# Reading a nanobody interface on a Flavobacterium DUF5655 protein

The target is a DUF5655 domain-containing protein from Flavobacterium, possibly represented here by a single domain. Its binding site spans helices, strands and loops, mixing aromatic side chains with polar and charged ones.

Target: MTRKEHWKNQLNNYTELIEKYKWKQEPMLELVKLFLTNGISELFFPSNSHAALGLSKFANYPLRTEHNMVFISYDQDEDIFKIYFYRGKKNDWLFKKETTVVEDKDINRIKYWLNLI

Starting nanobody: QVQLQESGGGLVQAGESLRLSCAASGGTLSSYDMGWFRQAPGKEREFVASIGSIIGNTYAMDFVKGRFTISRDNSKNTLYLQMNSLKPEDTAVYYCAALGGRLPWLREEDVDYWGQGTQVTVSS

The predicted pose of the binder on its target:
């Protein structure tokens, strides 16, 4: 499965959560759409942990979890994005950020983190 | 091979609480997205609640939201479901599940390992 096909699957997966399962995950679907147009989808592979979107330089489990990743979830009860910066080689979280809107500064930090390998 | 064994089911009165446990062996629970499913007599098995492997995020279906809480204790390699304010419609066999980390994971086909189930019966 190509990187492009993986990203298309993310659109389908969040659409199904919203339409079939009635989860209030529209903000995640819009975020995936943004990543398809702002270049993130050409740089990184998507994955999932639960309903969280994972970003990595590596396509495959478990290799991707041995390196830096970013996970983004939308807490639909609090109406807030939670962005987790994961240190795979240390097997821990360095930093979590909460934001109502994922902005360009967040995108830049995500790119920086994922490139630190 | 991960093996999952549920416990803590039983017969209770409406309004009471139960805590289900799911002990894992042959693997590390924290390496999987974990979930609880249930199957009432004559119905399809349905998703109840789940917890993410890496960031520990949780979700629960609306029909149990506010009443059921999923949690894990990695030191005991055990998943829990705290079930409060039980209703007769919660009567079902409850299954522990280890999930493959793919969306949508709310389907039975996305489960990599199943427990054997524990019966919960809520009398009116």
């Amino acid at each position: 499965m190509t990187r492009k096909e993986h990203w298309k699957n993310q659109l389908n997966n969040y659409t199904e959560l919203i339409e079939k399962y009635k989860w209030k995950q529209e903000p995640m679907l819009e975020l995936v759409k943004l990543f398809l147009t702002n270049g993130i989808s050409e740089l990184f592979f998507p994955s999932n942990s639960h309903a969280a979107l994972g970003l990595s330089k590596f396509a495959n489990y478990p290799l991707r979890t041995e390196h830096n990743m970013v996970f983004i979830s939308y807490d639909q009860d609090e109406d807030i994005f939670k962005i987790y910066f994961y240190r795979g080689k240390k097997n821990d979280w360095l930093f979590k950020k909460e934001t109502t809107v994922v902005e360009d500064k967040d995108i830049n930090r995500i790119k920086y983190w994922l490139n630190l390998i | 091979q991960v093996q999952l064994q549920e416990s803590g089911g039983g017969l209770v009165q409406a309004g009471e609480s139960l805590r289900l446990s799911c002990a894992a062996s042959g693997g590390t629970l924290s390496s999987y997205d974990m979930g609880w499913f249930r199957q009432a007599p004559g119905k399809e098995r349905e998703f109840v609640a789940s917890i993410g492997s890496i960031i520990g995020n949780t979700y629960a279906m609306d029909f149990v939201k506010g009443r059921f809480t999923i949690s894990r204790d990695n030191s005991k390699n055990t998943l829990y479901l705290q079930m409060n304010s039980l209703k007769p419609e919660d009567t079902a066999v409850y299954y522990c599940a280890a999930l493959g980390g793919r969306l949508p994971w709310l389907r039975e086909e996305d489960v990599d390992y199943w427990g054997q189930g524990t019966q919960v019966t809520v009398s009116s």

The nanobody has 124 residues, numbered sequentially rather than by an antibody scheme. All structures and effects of edits are computed predictions, not measurements. Each candidate is compared with its parent, the best design so far.

Initially, the binder's D33, S50 and N57 surround target H50. In CDR2, I54 and I55 rest against target F71 and W93, while CDR3 meets target N13, Y21 and W23.

## 1. Candidate S50Q

The predicted takeaway for S50Q is that binding holds steady. In CDR2, serine packs against target H50 and hydrogen-bonds to it, whereas the longer glutamine only grazes it. New backbone hydrogen bonds to target S49 and Y61 may compensate. The starting design remains the parent.

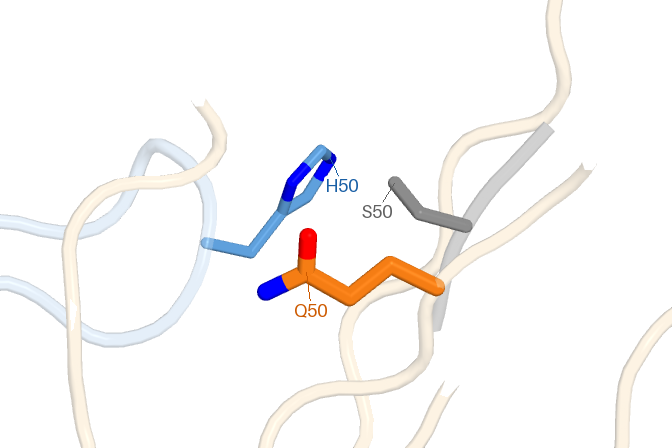
S50Q beside target H50, with the old side chain gray, the new one orange and target residues blue. The close-ups each come from a single predicted structure, whose polar contacts are dashed; a bond that most other predictions lack is treated as absent in the text.

## 2. Candidate R102E

Bearing R102E, the binder is predicted to bind more strongly. The CDR3 arginine has no stable contact, but glutamate packs against target Y61 and forms a salt bridge with target R64. Placing a negative charge near that arginine plausibly explains the gain. This candidate becomes the parent.

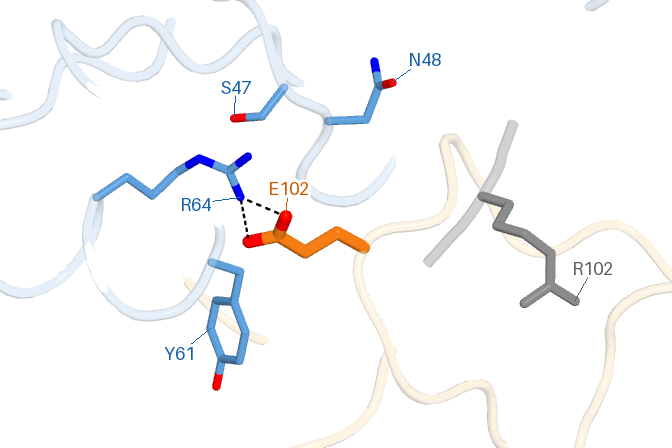
R102E with target S47, N48, Y61 and R64, the old binder overlaid on the new pose.

## 3. Candidate W105R

With W105R, the binder is expected to grip the target better. In the parent, this CDR3 tryptophan lies against target N13, E16, L17 and Y21. Arginine covers L17, Y21 and W23, a greasy patch that its long, flexible stem may fit well. Binder G52 and N57 also gain backbone hydrogen bonds to target H50. The edit is carried forward.

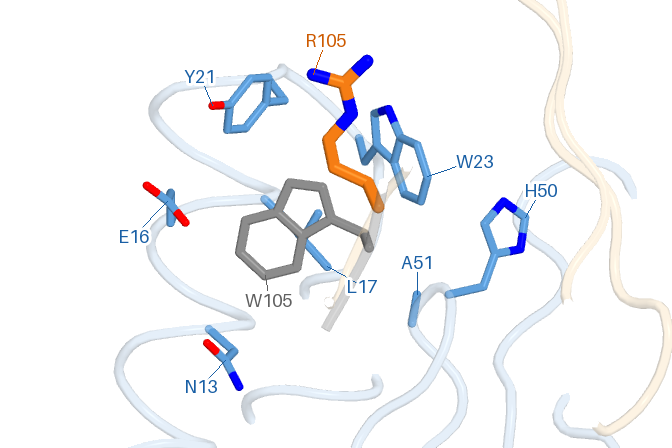
W105R among target residues including L17, Y21 and W23.

## 4. Candidate I54F/N57T/R105L

The binder bearing I54F/N57T/R105L sticks far worse than its parent in the prediction. Residue 54 leaves target F71 and W93 for Y61 and T65. The shorter threonine at 57 loses both hydrogen bonds to target H50, and leucine at 105 retains only target L17. With three contact regions disturbed together, no single edit can be blamed. The parent stays.

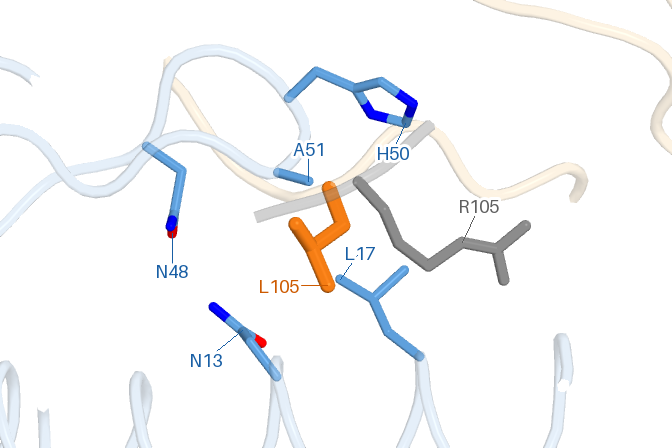
R105L with target N13, L17, N48, H50 and A51, the old binder overlaid on the new pose.

## 5. Candidate S50N

In terms of predicted binding, S50N makes the binder far inferior to the parent. Asparagine, like serine, touches and hydrogen-bonds to target H50. However, binder G52, N57 and L103 all lose backbone hydrogen bonds to that residue, suggesting that the amide unsettles the surrounding network. The edit is dropped.

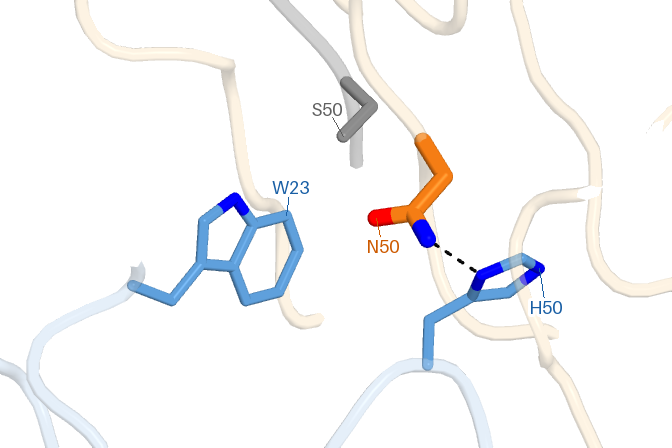
S50N beside target W23 and H50.

## 6. Candidate I51W/L106A

For I51W/L106A, the computed takeaway is that binding deteriorates sharply. These CDR2 and CDR3 positions only brush target H50, before and after, so their own contacts explain little. Binder G52 and N57 lose backbone hydrogen bonds to H50, perhaps because the changes in bulk reshape the loops. Neither edit is kept.

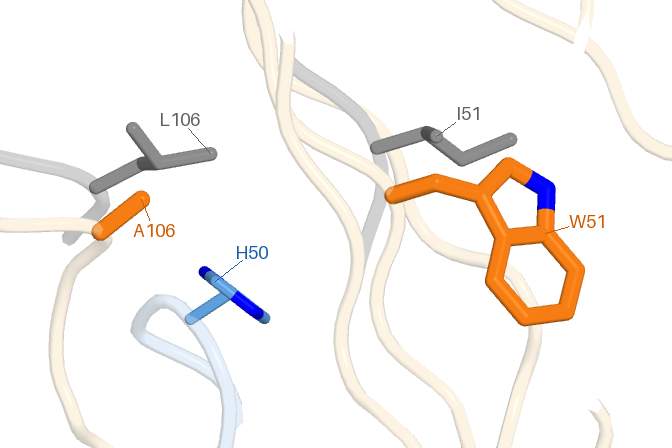
I51W/L106A near target H50.

## 7. Candidate P104M

Bearing P104M, the binder is modelled to bind much less strongly. The CDR3 proline packs against target N13, L17 and N48, and methionine adds Y14 and A51. Yet the backbone hydrogen bond to target A51 disappears, as do those from binder G52 and N57 to target H50. Here the extra packing apparently cannot offset those losses, and the parent stays.

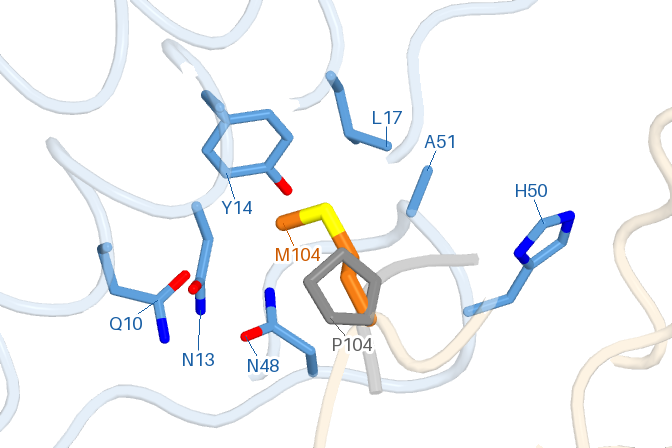
P104M among target residues including N13, Y14, L17, N48 and A51.

## 8. Candidate R105G

With R105G, the predicted grip is far worse. Glycine has no side chain to cover target L17, Y21 and W23. The pose shifts, and binder I54 leaves target W93, suggesting that residue 105 helps anchor the whole nanobody. The parent keeps arginine.

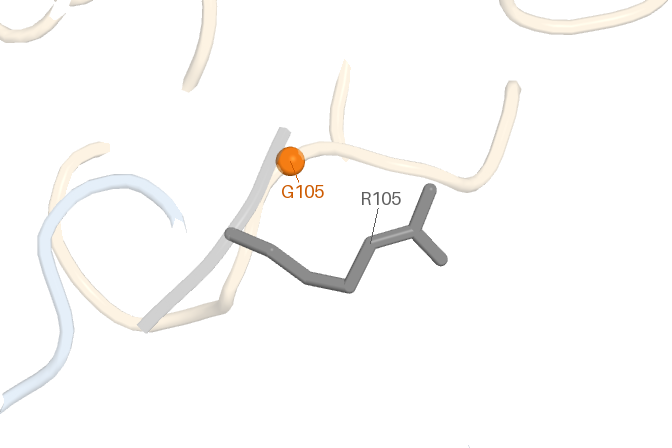
R105G, the old binder overlaid on the new pose, with no target residue close enough to draw.

## 9. Candidate I54T/L103Y/R105I

The binder bearing I54T/L103Y/R105I is predicted to stick better than the parent. Threonine at 54 keeps contact with target F71 and adds a hydrogen bond to target S49. Tyrosine at 103 preserves leucine's backbone bond to target H50. Isoleucine at 105 covers target L17, Y21 and W23 as arginine does, so that packing needs no positive charge. The edits share the credit, and all are carried forward.

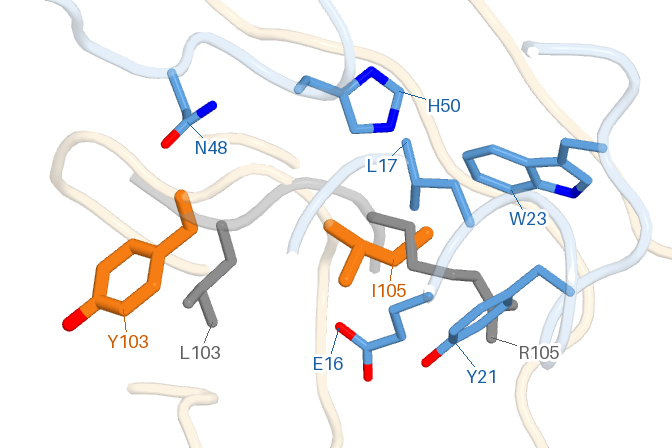
R105I and L103Y among target residues including L17, Y21, W23 and H50.

## 10. Candidate Y59L/P104M

In expected binding, Y59L/P104M makes the binder superior to the parent. In CDR2, leucine retains tyrosine's packing on target W23, H50 and A51 but gives up Q76 and a hydrogen bond to the Y74 backbone. Neighbouring binder A60 gains a backbone hydrogen bond to target W23.

Methionine at 104 again broadens the packing, this time keeping the backbone bond to target A51 and adding one to H50. Unlike proline, it has a backbone NH to donate. The contrast with candidate 7 suggests that its value depends on context, although both the parent and residue 59 differ. This candidate becomes the parent.

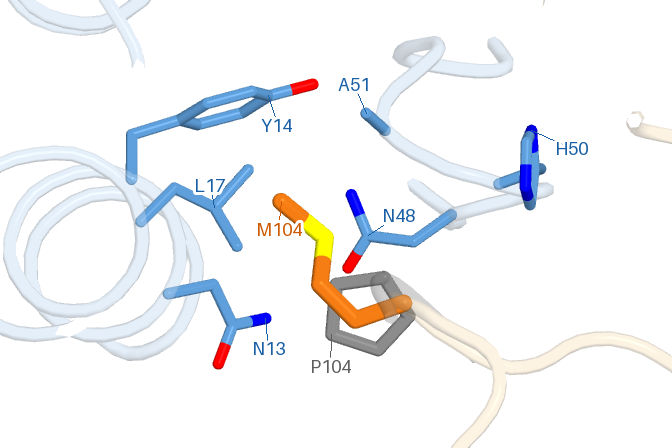
P104M with target N13, Y14, L17, N48, H50 and A51.

## 11. Candidate D33N/S50T/G52Y

The modelled takeaway for D33N/S50T/G52Y is that binding deteriorates severely. In the parent, D33 of CDR1 and S50 and G52 of CDR2 all contact target H50. The candidate has no reliable pose, so its contacts cannot be read. Crowding around the histidine is plausible, but the edits cannot be separated. All are dropped.

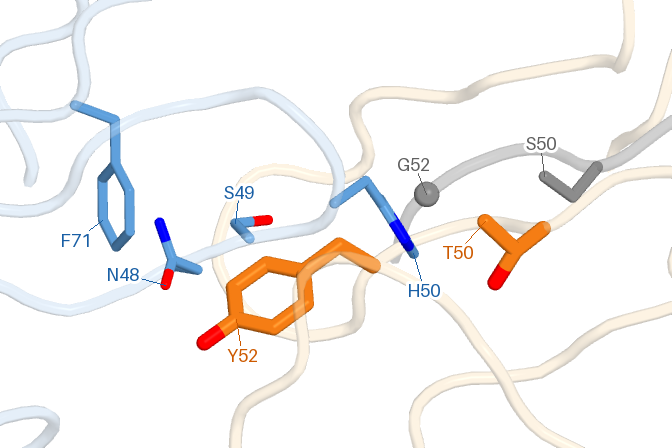
G52Y and S50T near target N48, S49, H50 and F71.

## 12. Candidate E102I

Bearing E102I, the binder is predicted to bind far less strongly. Isoleucine still touches target Y61 and adds N48, but cannot form the salt bridge with R64. Binder N57 also loses hydrogen bonds to target H50. Together with candidate 2, this suggests that charge matters more here than packing. Glutamate stays.

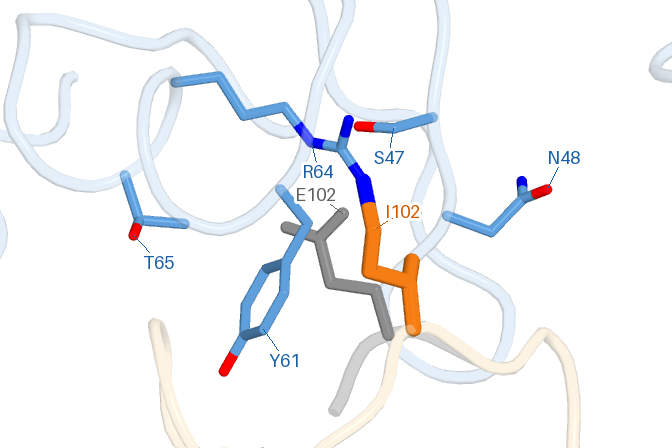
E102I with target S47, N48, Y61, R64 and T65.

## 13. Candidate G52L

With G52L, the binder is expected to grip far worse. Glycine's backbone hydrogen-bonds to target H50, whereas the leucine variant cannot be placed with confidence. So close an approach probably leaves little room for a side chain. The parent stays.

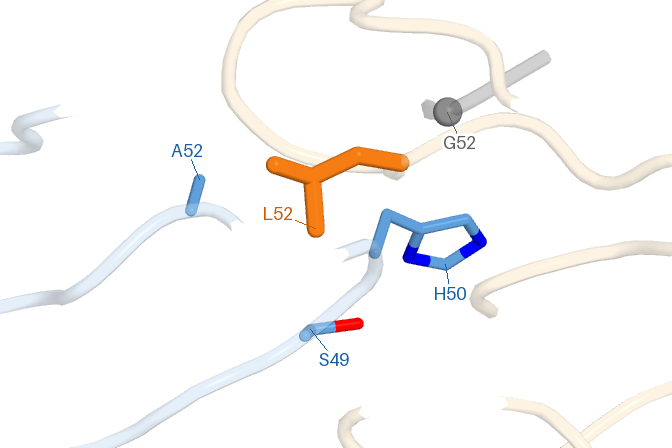
G52L near target S49, H50 and A52.

## 14. Candidate S50N

The binder bearing S50N, now on a different parent, is again predicted to stick far worse. Asparagine keeps serine's contacts with target H50, but binder N57 loses its backbone bond there and T54 loses target S49 and W93. Since glutamine is tolerated in candidate 1, size alone may not explain this. Serine stays.

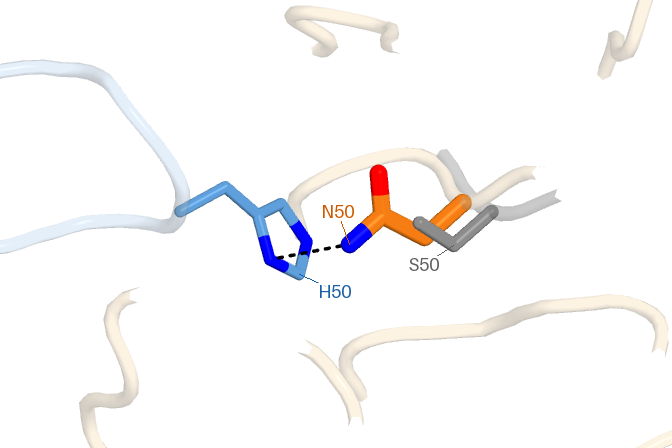
S50N beside target H50.

## 15. Candidate G52R

In computed binding, G52R makes the binder far inferior to the parent. Arginine hydrogen-bonds to target S49 and packs against S49 and H50, but glycine's backbone bond to H50 is gone. Binder T54 loses target S49 and W93, and binder F47 leaves target W23. The new side chain seems to gain its contacts by displacing others. The edit is dropped.

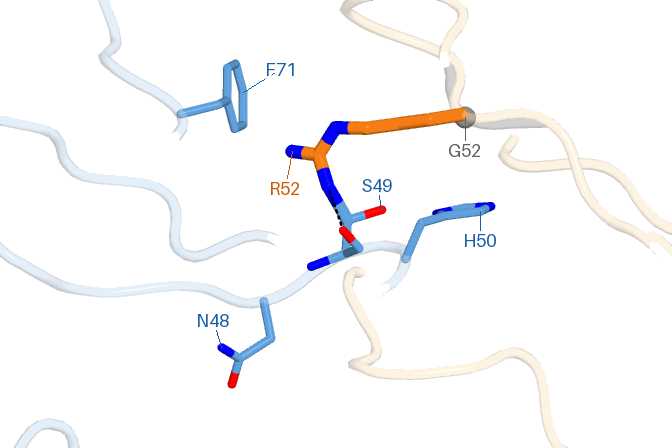
G52R with target N48, S49, H50 and F71, the old binder overlaid on the new pose.

## The resulting design and what the target favors

Candidate 10 is the best overall, carrying I54T/Y59L/R102E/L103Y/P104M/W105I relative to the start. Its interface is confidently modelled, and its predicted binding is far better than the starting nanobody's.

Final design: QVQLQESGGGLVQAGESLRLSCAASGGTLSSYDMGWFRQAPGKEREFVASIGSTIGNTLAMDFVKGRFTISRDNSKNTLYLQMNSLKPEDTAVYYCAALGGEYMILREEDVDYWGQGTQVTVSS

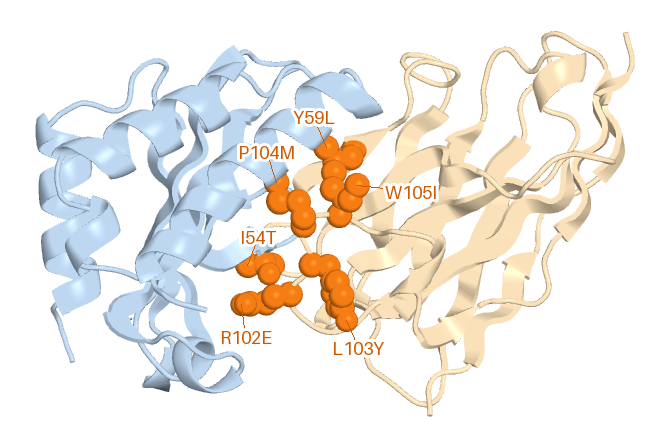
The final complex, with the target pale blue, the binder pale orange and changed side chains as orange spheres.

The predictions favor a binder built around target H50, with serine at 50, glycine at 52, asparagine at 57 and the backbone of 103 and 104 supplying hydrogen bonds. They favor an acidic residue at 102 facing target R64, and a side chain at 105, such as isoleucine, that spans target L17, Y21 and W23.

Threonine at 54, leucine at 59, tyrosine at 103 and methionine at 104 are favored only as parts of combinations. Binder T54 and I55 cover target F71, Y84 and W93, while binder K65 and R107 pair with target D77 and E16, though positions 55, 65 and 107 remain untested.

The predictions disfavor bulk at 52, asparagine at 50, loss of the charge at 102 and glycine at 105. Above all, they warn against adding local contacts at the expense of the hydrogen bonds around target H50.